Editing a nanobody against kinesin light chain

The surface this nanobody covers at the outset is a helical patch on a kinesin light chain from leotiomyceta, where hydrophobic side chains lie among charged ones. All structures and binding outcomes here are computational predictions, computed rather than measured.

Target, possibly a single domain of the protein: METRKKKLGVDHPDTLLSMNNLACTWEEQGKVAEALCLQTECVRRCQHVFKPDHPHFRTILATLEKWEAEHPDVNIALRLENVSLKPGGV

Starting nanobody: QVQLQESGGGLVQAGGSLRLSCAASGSSLEIIGLGWYRQAPGKQREFVAISVFDRIAYAGSVKGRFTISRDNAKNTVYLQMNSLEPEDTAVYYCNVKDESGEYWGQGTQVTVSA

Predicted structure:
């Protein structure tokens, strides 16, 4: 487990579109919790790649919001593992 | 091809704890998602806890009691189950997803007695 560790993956538009496509596929297969997790991470990464009004980002975010509204019983937690300081640090 | 082996199941009294382990082996190295599912007798298999790109989701019935985690050095996924209830009785399955598909373990029985 690392630090701010290599920065959380590659934030490239092609990767984000692939993530969105996979999430939609999982949702169509009934894998709703999986789709929500993937789309949530996709939205988080989009914030580093697109301006807020970019058409692709708006669509990806709207899809996440739609699925959240449809599935209020799925509890998503953000878990980013960061490098921790030694015991006694901050 | 990924192969999965669950362990750690057993019989426990209500209020008790168990830790399930899932050791992964095989050719796939790029894991996109991993998780735990369960199937009680006469019911459909349901998700319990999943992780996709470090995002974690829990089923409402286990939130606050169960914790999914991973040890990359051992290539092992865990499910810590606390405050167990009789309704948690089921076969628990490990699942891993990579670019080529998904893989299931054989399952481990968890039985929670009143």
């Amino acid at each position: 487990m690392e630090t701010r560790k290599k920065k959380l993956g590659v934030d490239h538009p092609d990767t984000l579109l692939s993530m969105n496509n996979l999430a939609c596929t999982w949702e169509e297969q009934g894998k709703v919790a999986e789709a929500l997790c993937l789309q949530t991470e996709c939205v988080r990464r989009c914030q580093h790649v697109f301006k807020p009004d970019h058409p692709h980002f708006r669509t990806i975010l709207a899809t996440l919001e739609k699925w959240e509204a449809e599935h209020p019983d799925v509890n998503i937690a953000l878990r980013l593992e960061n490098v921790s300081l030694k015991p006694g640090g901050v | 091809q990924v192969q999965l082996q669950e362990s750690g199941g057993g019989l426990v009294q209500a209020g008790g704890s168990l830790r399930l382990s899932c050791a992964a082996s095989g050719s796939s190295l790029e894991i996109i998602g991993l998780g735990w599912y369960r199937q009680a007798p006469g019911k459909q298999r349901e998700f319990v806890a999943i992780s996709v790109f470090d995002r974690i989701a829990y089923a409402g019935s286990v939130k606050g009691r169960f914790t999914i985690s991973r040890d990359n050095a051992k290539n092992t996924v865990y499910l810590q189950m606390n405050s167990l209830e009789p309704e948690d009785t089921a076969v628990y399955y490990c699942n891993v997803k990579d670019e080529s598909g998904e893989y299931w373990g054989q399952g481990t029985q968890v039985t929670v007695s009143a």

Numbering runs sequentially along each chain, not by an antibody scheme. Every edit is to the nanobody, and each variant is compared with the baseline, the best design so far.

Variant 1. Q: I32 in CDR1 rests on target L22, and E102 in CDR3 forms a salt bridge with target K31. How would binding shift with I32Y+E102G? A: It is predicted to weaken. Neither new residue keeps a steady contact, the pose moves, and binder K97 ends up near the like charge of K31. Either edit could be responsible.

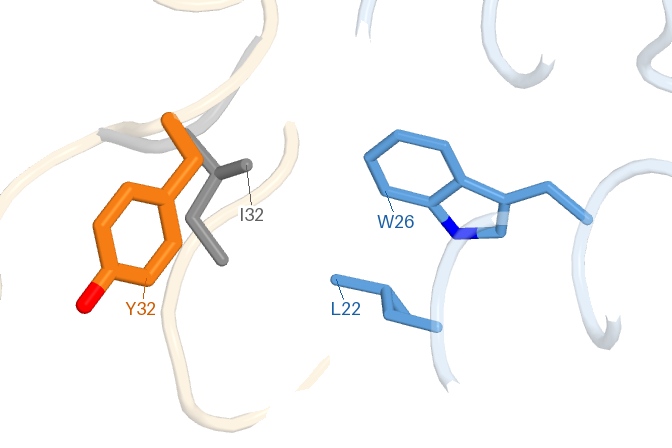
I32Y near target L22 and W26, with the old side chain gray, the new one orange and target residues blue. These views use one predicted model apiece and draw its polar contacts as dashes; the text counts only contacts that most of the models share.

Variant 2. Q: In CDR2, V52 touches target W26, C37 and L38, while R55 lies against T40, pairs with E41 and sits near the like-charged R44. In which direction does V52N+R55L push binding? A: Downward, by prediction. In a shifted pose, N52 keeps only C37. L55 gives up the salt bridge but adds target C37, I76 and L78, apparently too little to compensate.

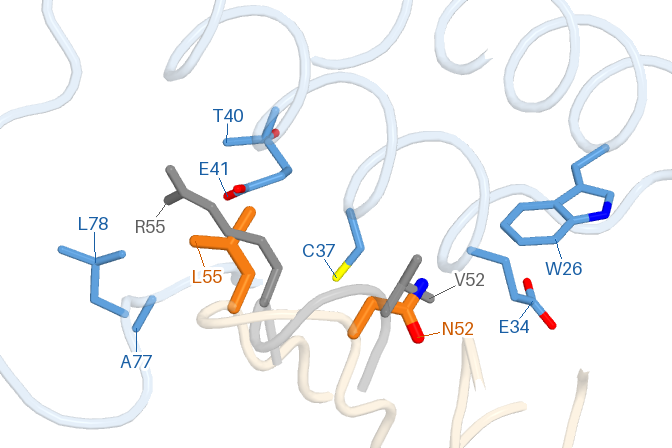
V52N+R55L with target W26, C37, T40, E41 and L78.

Variant 3. Q: Would V52N alone, replacing the valine against target W26, C37 and L38, make a stronger or weaker candidate? A: Much weaker, the prediction suggests, and no reliable pose emerges. An amide probably suits this hydrophobic spot poorly. The comparison suggests that R55L cushions the loss in variant 2.

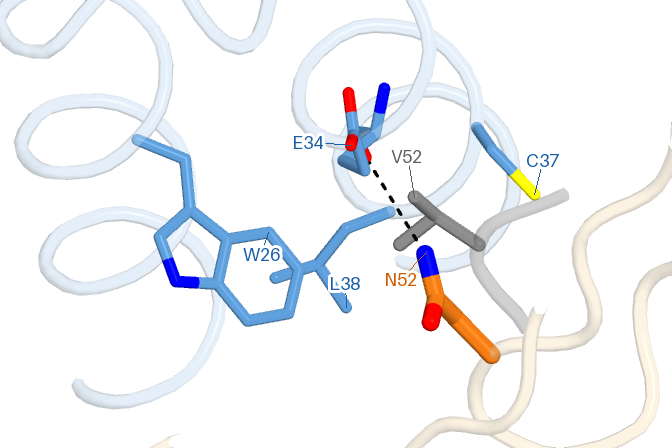
V52N beside target W26, E34, C37 and L38.

Variant 4. Q: D54 and Y58 in CDR2 have no steady target contacts. Does binding go down after D54E+Y58S? A: No, it is predicted to rise, and this becomes the baseline. The pose shifts, S58 forms a backbone-to-backbone hydrogen bond with target N75, and E54 still has no lasting partner. A smaller residue at 58 may let the backbones approach, though neither edit is tested alone.

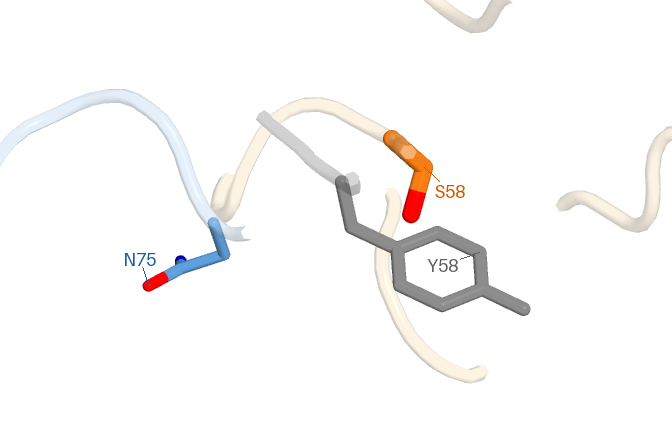
Y58S next to target N75.

Variant 5. Q: V52 now touches target C37 and L38, and its CDR2 neighbour F53 touches M19 and L38. What should we expect from V52R+F53V? A: Much weaker predicted binding. The model finds no dependable pose. Putting a long, charged side chain at a hydrophobic site could explain this, as could losing the aromatic ring.

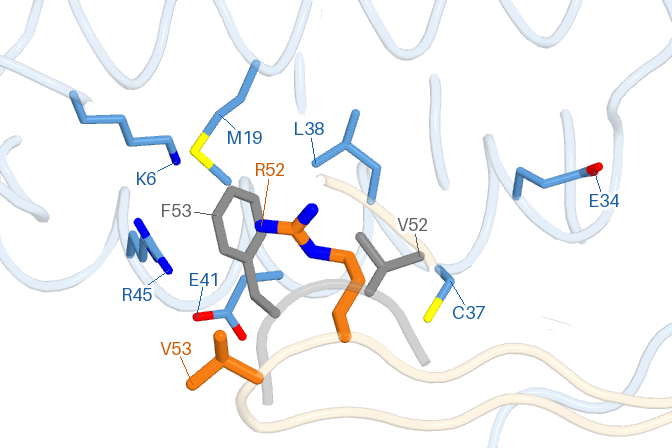
V52R+F53V laid onto the earlier design's pose, near target M19, C37, L38 and E41.

Variant 6. Q: R55 still lies against target T40 and pairs with E41, close to R44. Can I order R55Y without losing binding? A: Yes, predicted binding holds about steady, and the baseline stays. Y55 spreads across target C37, T40, E41, I76, L78 and L85. The extra packing may offset the lost salt bridge and the C37 contacts that binder I50 and A57 give up.

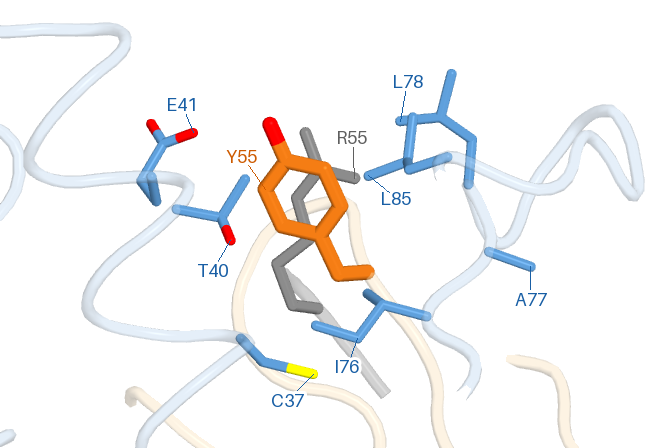
R55Y among target C37, T40, E41, I76, L78 and L85.

Variant 7. Q: S51 in CDR2 makes no steady target contact. How would binding shift with S51I? A: It is expected to strengthen, so the edit joins the baseline. I51 leans on target R79, whose long carbon stem can offer packing to a hydrophobic side chain. That contact is a plausible source of the gain.

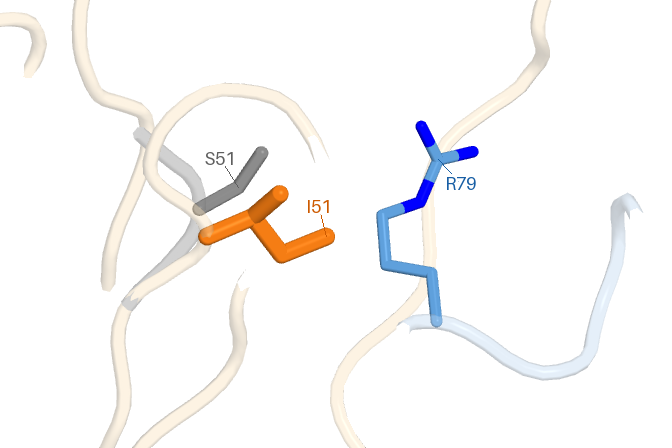
S51I beside target R79.

Variant 8. Q: V52 sits against target C37 and L38. Which way does V52Y push binding? A: Sharply downward, by prediction. No trustworthy pose remains to inspect, but a tyrosine ring may simply need more room than this part of the helix allows.

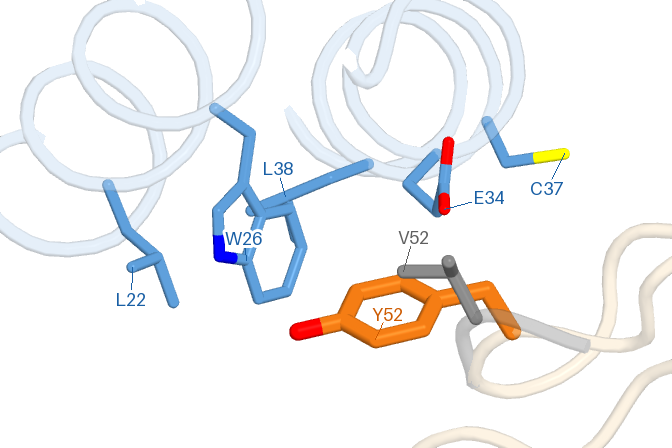
V52Y near target L22, W26, C37 and L38.

Variant 9. Q: V52 touches target C37 and L38. R55 now spans C37, T40, E41, R44, I76 and L78, keeping its E41 salt bridge. Is V52S+R55A a stronger or weaker candidate? A: Stronger, as modelled, and both edits carry forward. S52 keeps both contacts, and A55 keeps C37, T40 and E41. Binder E54 now touches R44 and hydrogen-bonds through its backbone to E41, while I32 gains L38, although I51 leaves R79. Smaller side chains may seat the loop better, and removing arginine may ease repulsion from R44, but the credit is shared.

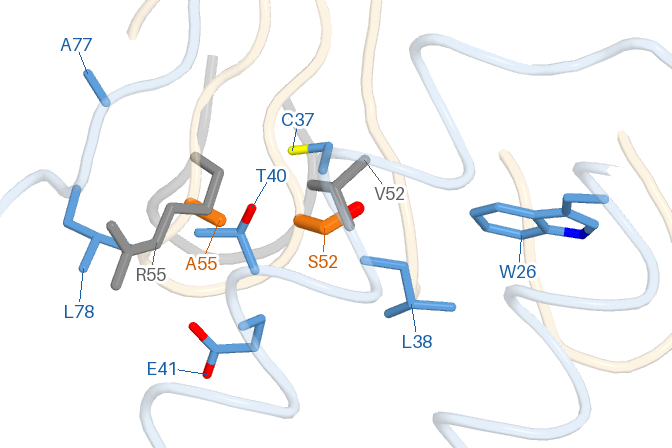
V52S+R55A against target C37, L38, T40 and E41.

Variant 10. Q: S100 in CDR3 has no stable partner on the target. Does binding drop after S100N? A: No, it stays about level in the prediction, and the baseline is unchanged. N100 finds no steady partner either, so this polar swap probably matters little to the interface.

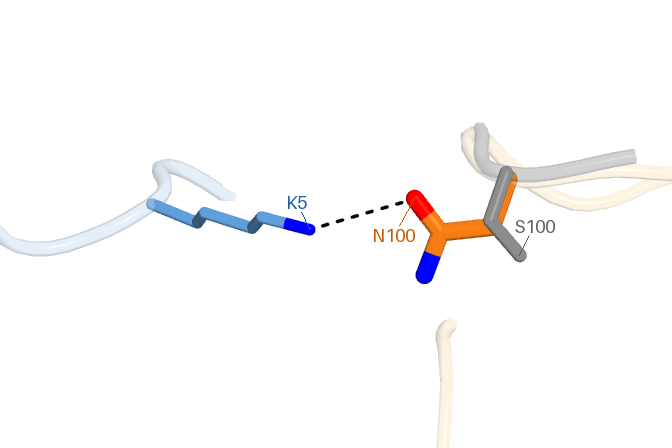
S100N with target K5.

Variant 11. Q: F53 contacts target M19 and E41. I56, also in CDR2, touches A77 and R79 and pairs its backbone with A77. What would F53T+I56V do? A: It is expected to weaken binding greatly. T53 hydrogen-bonds to E41 and R79 but loses M19, and V56 keeps only A77. Binder I32 also leaves target L8, L22 and W26. New polar contacts seem a poor trade for that hydrophobic packing.

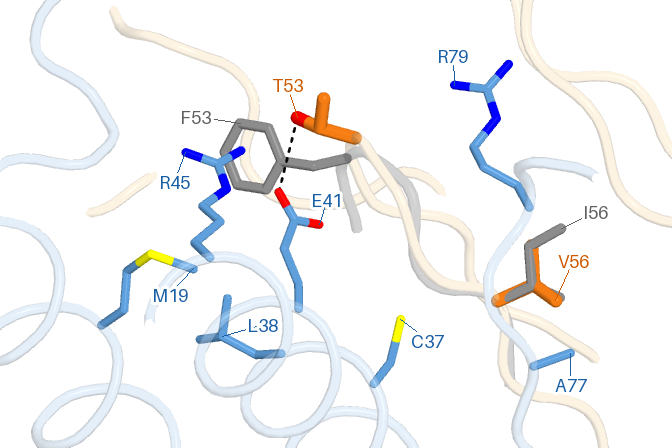
F53T+I56V with target M19, E41, A77 and R79.

Variant 12. Q: E30 in CDR1 touches target L8 and hydrogen-bonds to the G9 backbone, while A57 in CDR2 rests on C37. Is E30D+A57W safe to order? A: No, predicted binding drops steeply, and no convincing pose is found. Tryptophan may crowd the helix, or the shorter aspartate may fall short of G9.

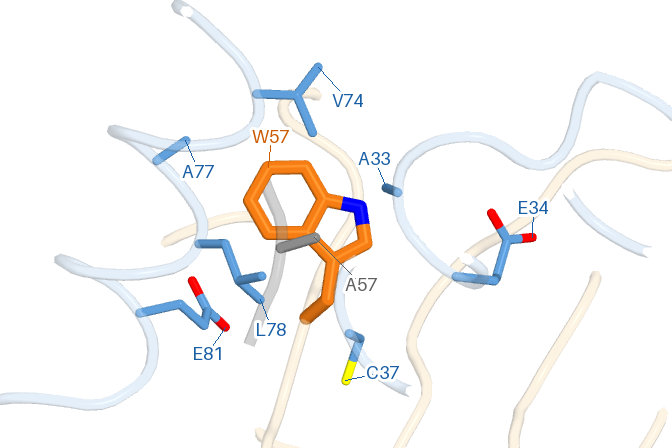
A57W near target A33, E34, C37 and V74.

Variant 13. Q: A55 nestles against target C37, T40 and E41. How would binding shift with A55F? A: It is predicted to weaken. F55 reaches R44, I76 and L78 but loses C37, while binder S52 loses L38 and E54 loses R44. The ring may disturb its neighbours. This fits variant 6, where tyrosine only matches another bulky residue.

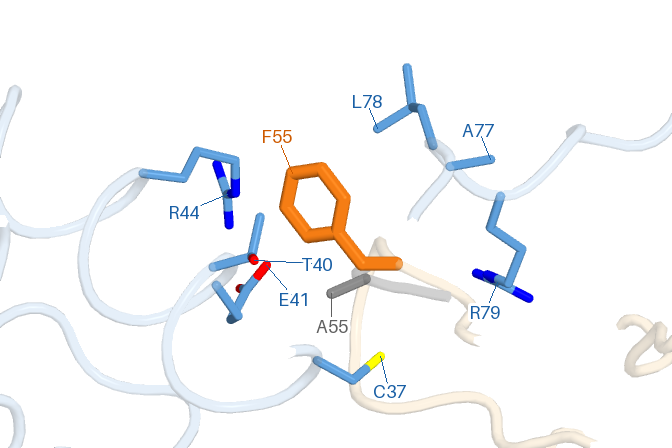
A55F among target C37, T40, E41, R44 and L78.

Variant 14. Q: F53 lies on target M19 and E41, and A57 on C37. In which direction does F53K+A57L push binding? A: Far downward, by prediction. K53 keeps only a backbone hydrogen bond to E41. L57 adds A33, L36, V74 and I76, but binder I32 again loses L8, L22 and W26. Those losses may outweigh the gains, though the two edits cannot be separated.

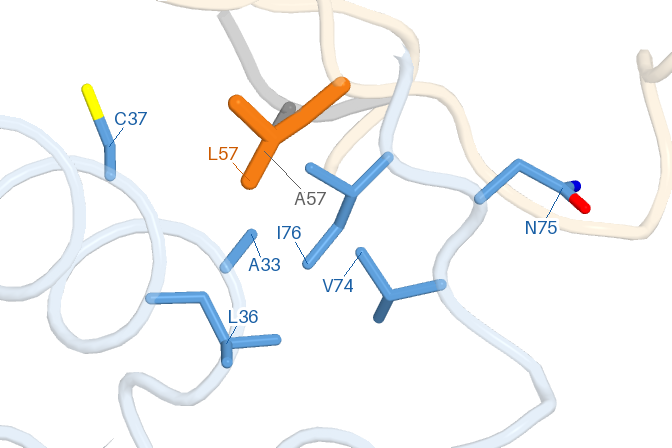
A57L with target A33, L36, C37, V74 and I76.

Variant 15. Q: Would F53L alone, replacing the ring against target M19 and E41, be stronger or weaker? A: Much weaker, as modelled. L53 only grazes E41, R45 and R79, and binder I32 and S52 both lose L38. Hydrophobicity alone appears insufficient, with phenylalanine's reach and flat shape probably mattering too.

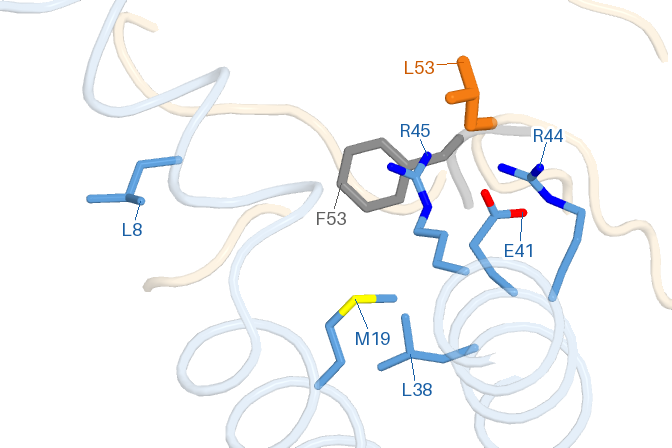
F53L near target M19, L38, E41 and R45.

Variant 16. Q: A55 touches target C37, T40 and E41, and K97 in CDR3 lies against W26 and E34. Does binding fall after A55K+K97F? A: Yes, it is predicted to fall a long way. K55 trades C37 for I76 without a salt bridge to E41, and F97 keeps only W26. The pose moves, and binder I32 loses L8, L22 and W26. Renewed bulk at 55 or lost positive charge near E34 could be the cause.

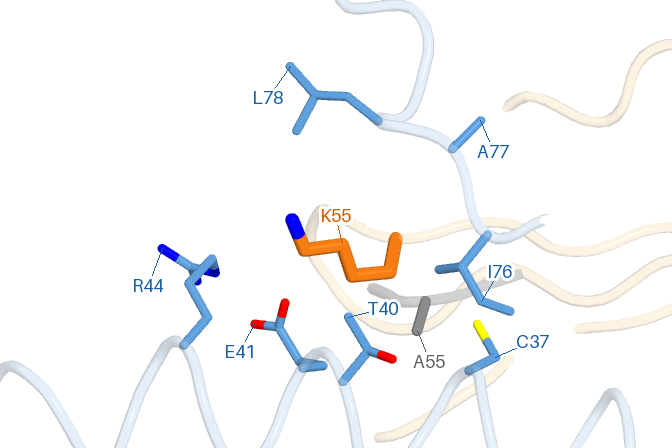
A55K with target C37, T40, E41, R44 and I76.

The best design overall is variant 9, which carries S51I+V52S+D54E+R55A+Y58S. It has a confidently modelled interface and is predicted to bind far better than the start.

Final nanobody: QVQLQESGGGLVQAGGSLRLSCAASGSSLEIIGLGWYRQAPGKQREFVAIISFEAIASAGSVKGRFTISRDNAKNTVYLQMNSLEPEDTAVYYCNVKDESGEYWGQGTQVTVSA

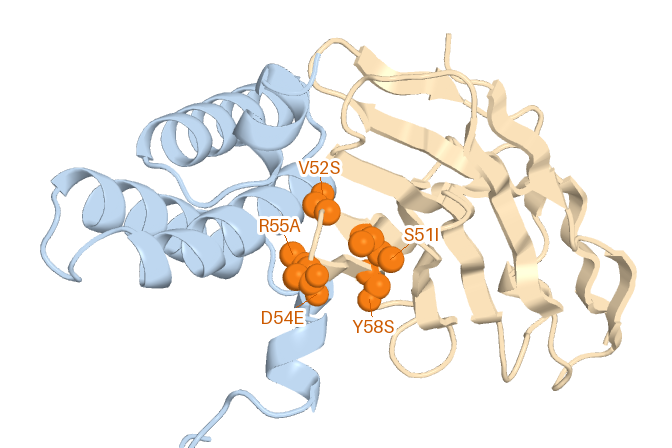
The whole final complex, with the target pale blue, the binder pale orange and side chains that differ from the start as orange spheres.

So what does this target want? The predictions favor an interface carried largely by CDR2, with small side chains at binder 52, 55 and 57 against the helix around target C37, and phenylalanine at 53 reaching M19 and E41. Backbone hydrogen bonds extend the interface, linking binder E54, I56, S58 and G60 to target R79, A77, N75 and D73 respectively. Isoleucine is favored at 51, although the final contacts do not explain why.

Outside CDR2, the favored design keeps hydrophobic I32 against target L8, L22, W26 and L38, and E30 by L8 and G9. Binder Y37 and K97 meet target E34, and E102 pairs with K31. The predictions argue against asparagine or bulky residues at 52, enlarging A55, replacing F53 and, more tentatively, enlarging A57. They also disfavor changes that win local contacts while pulling I32 off its hydrophobic patch.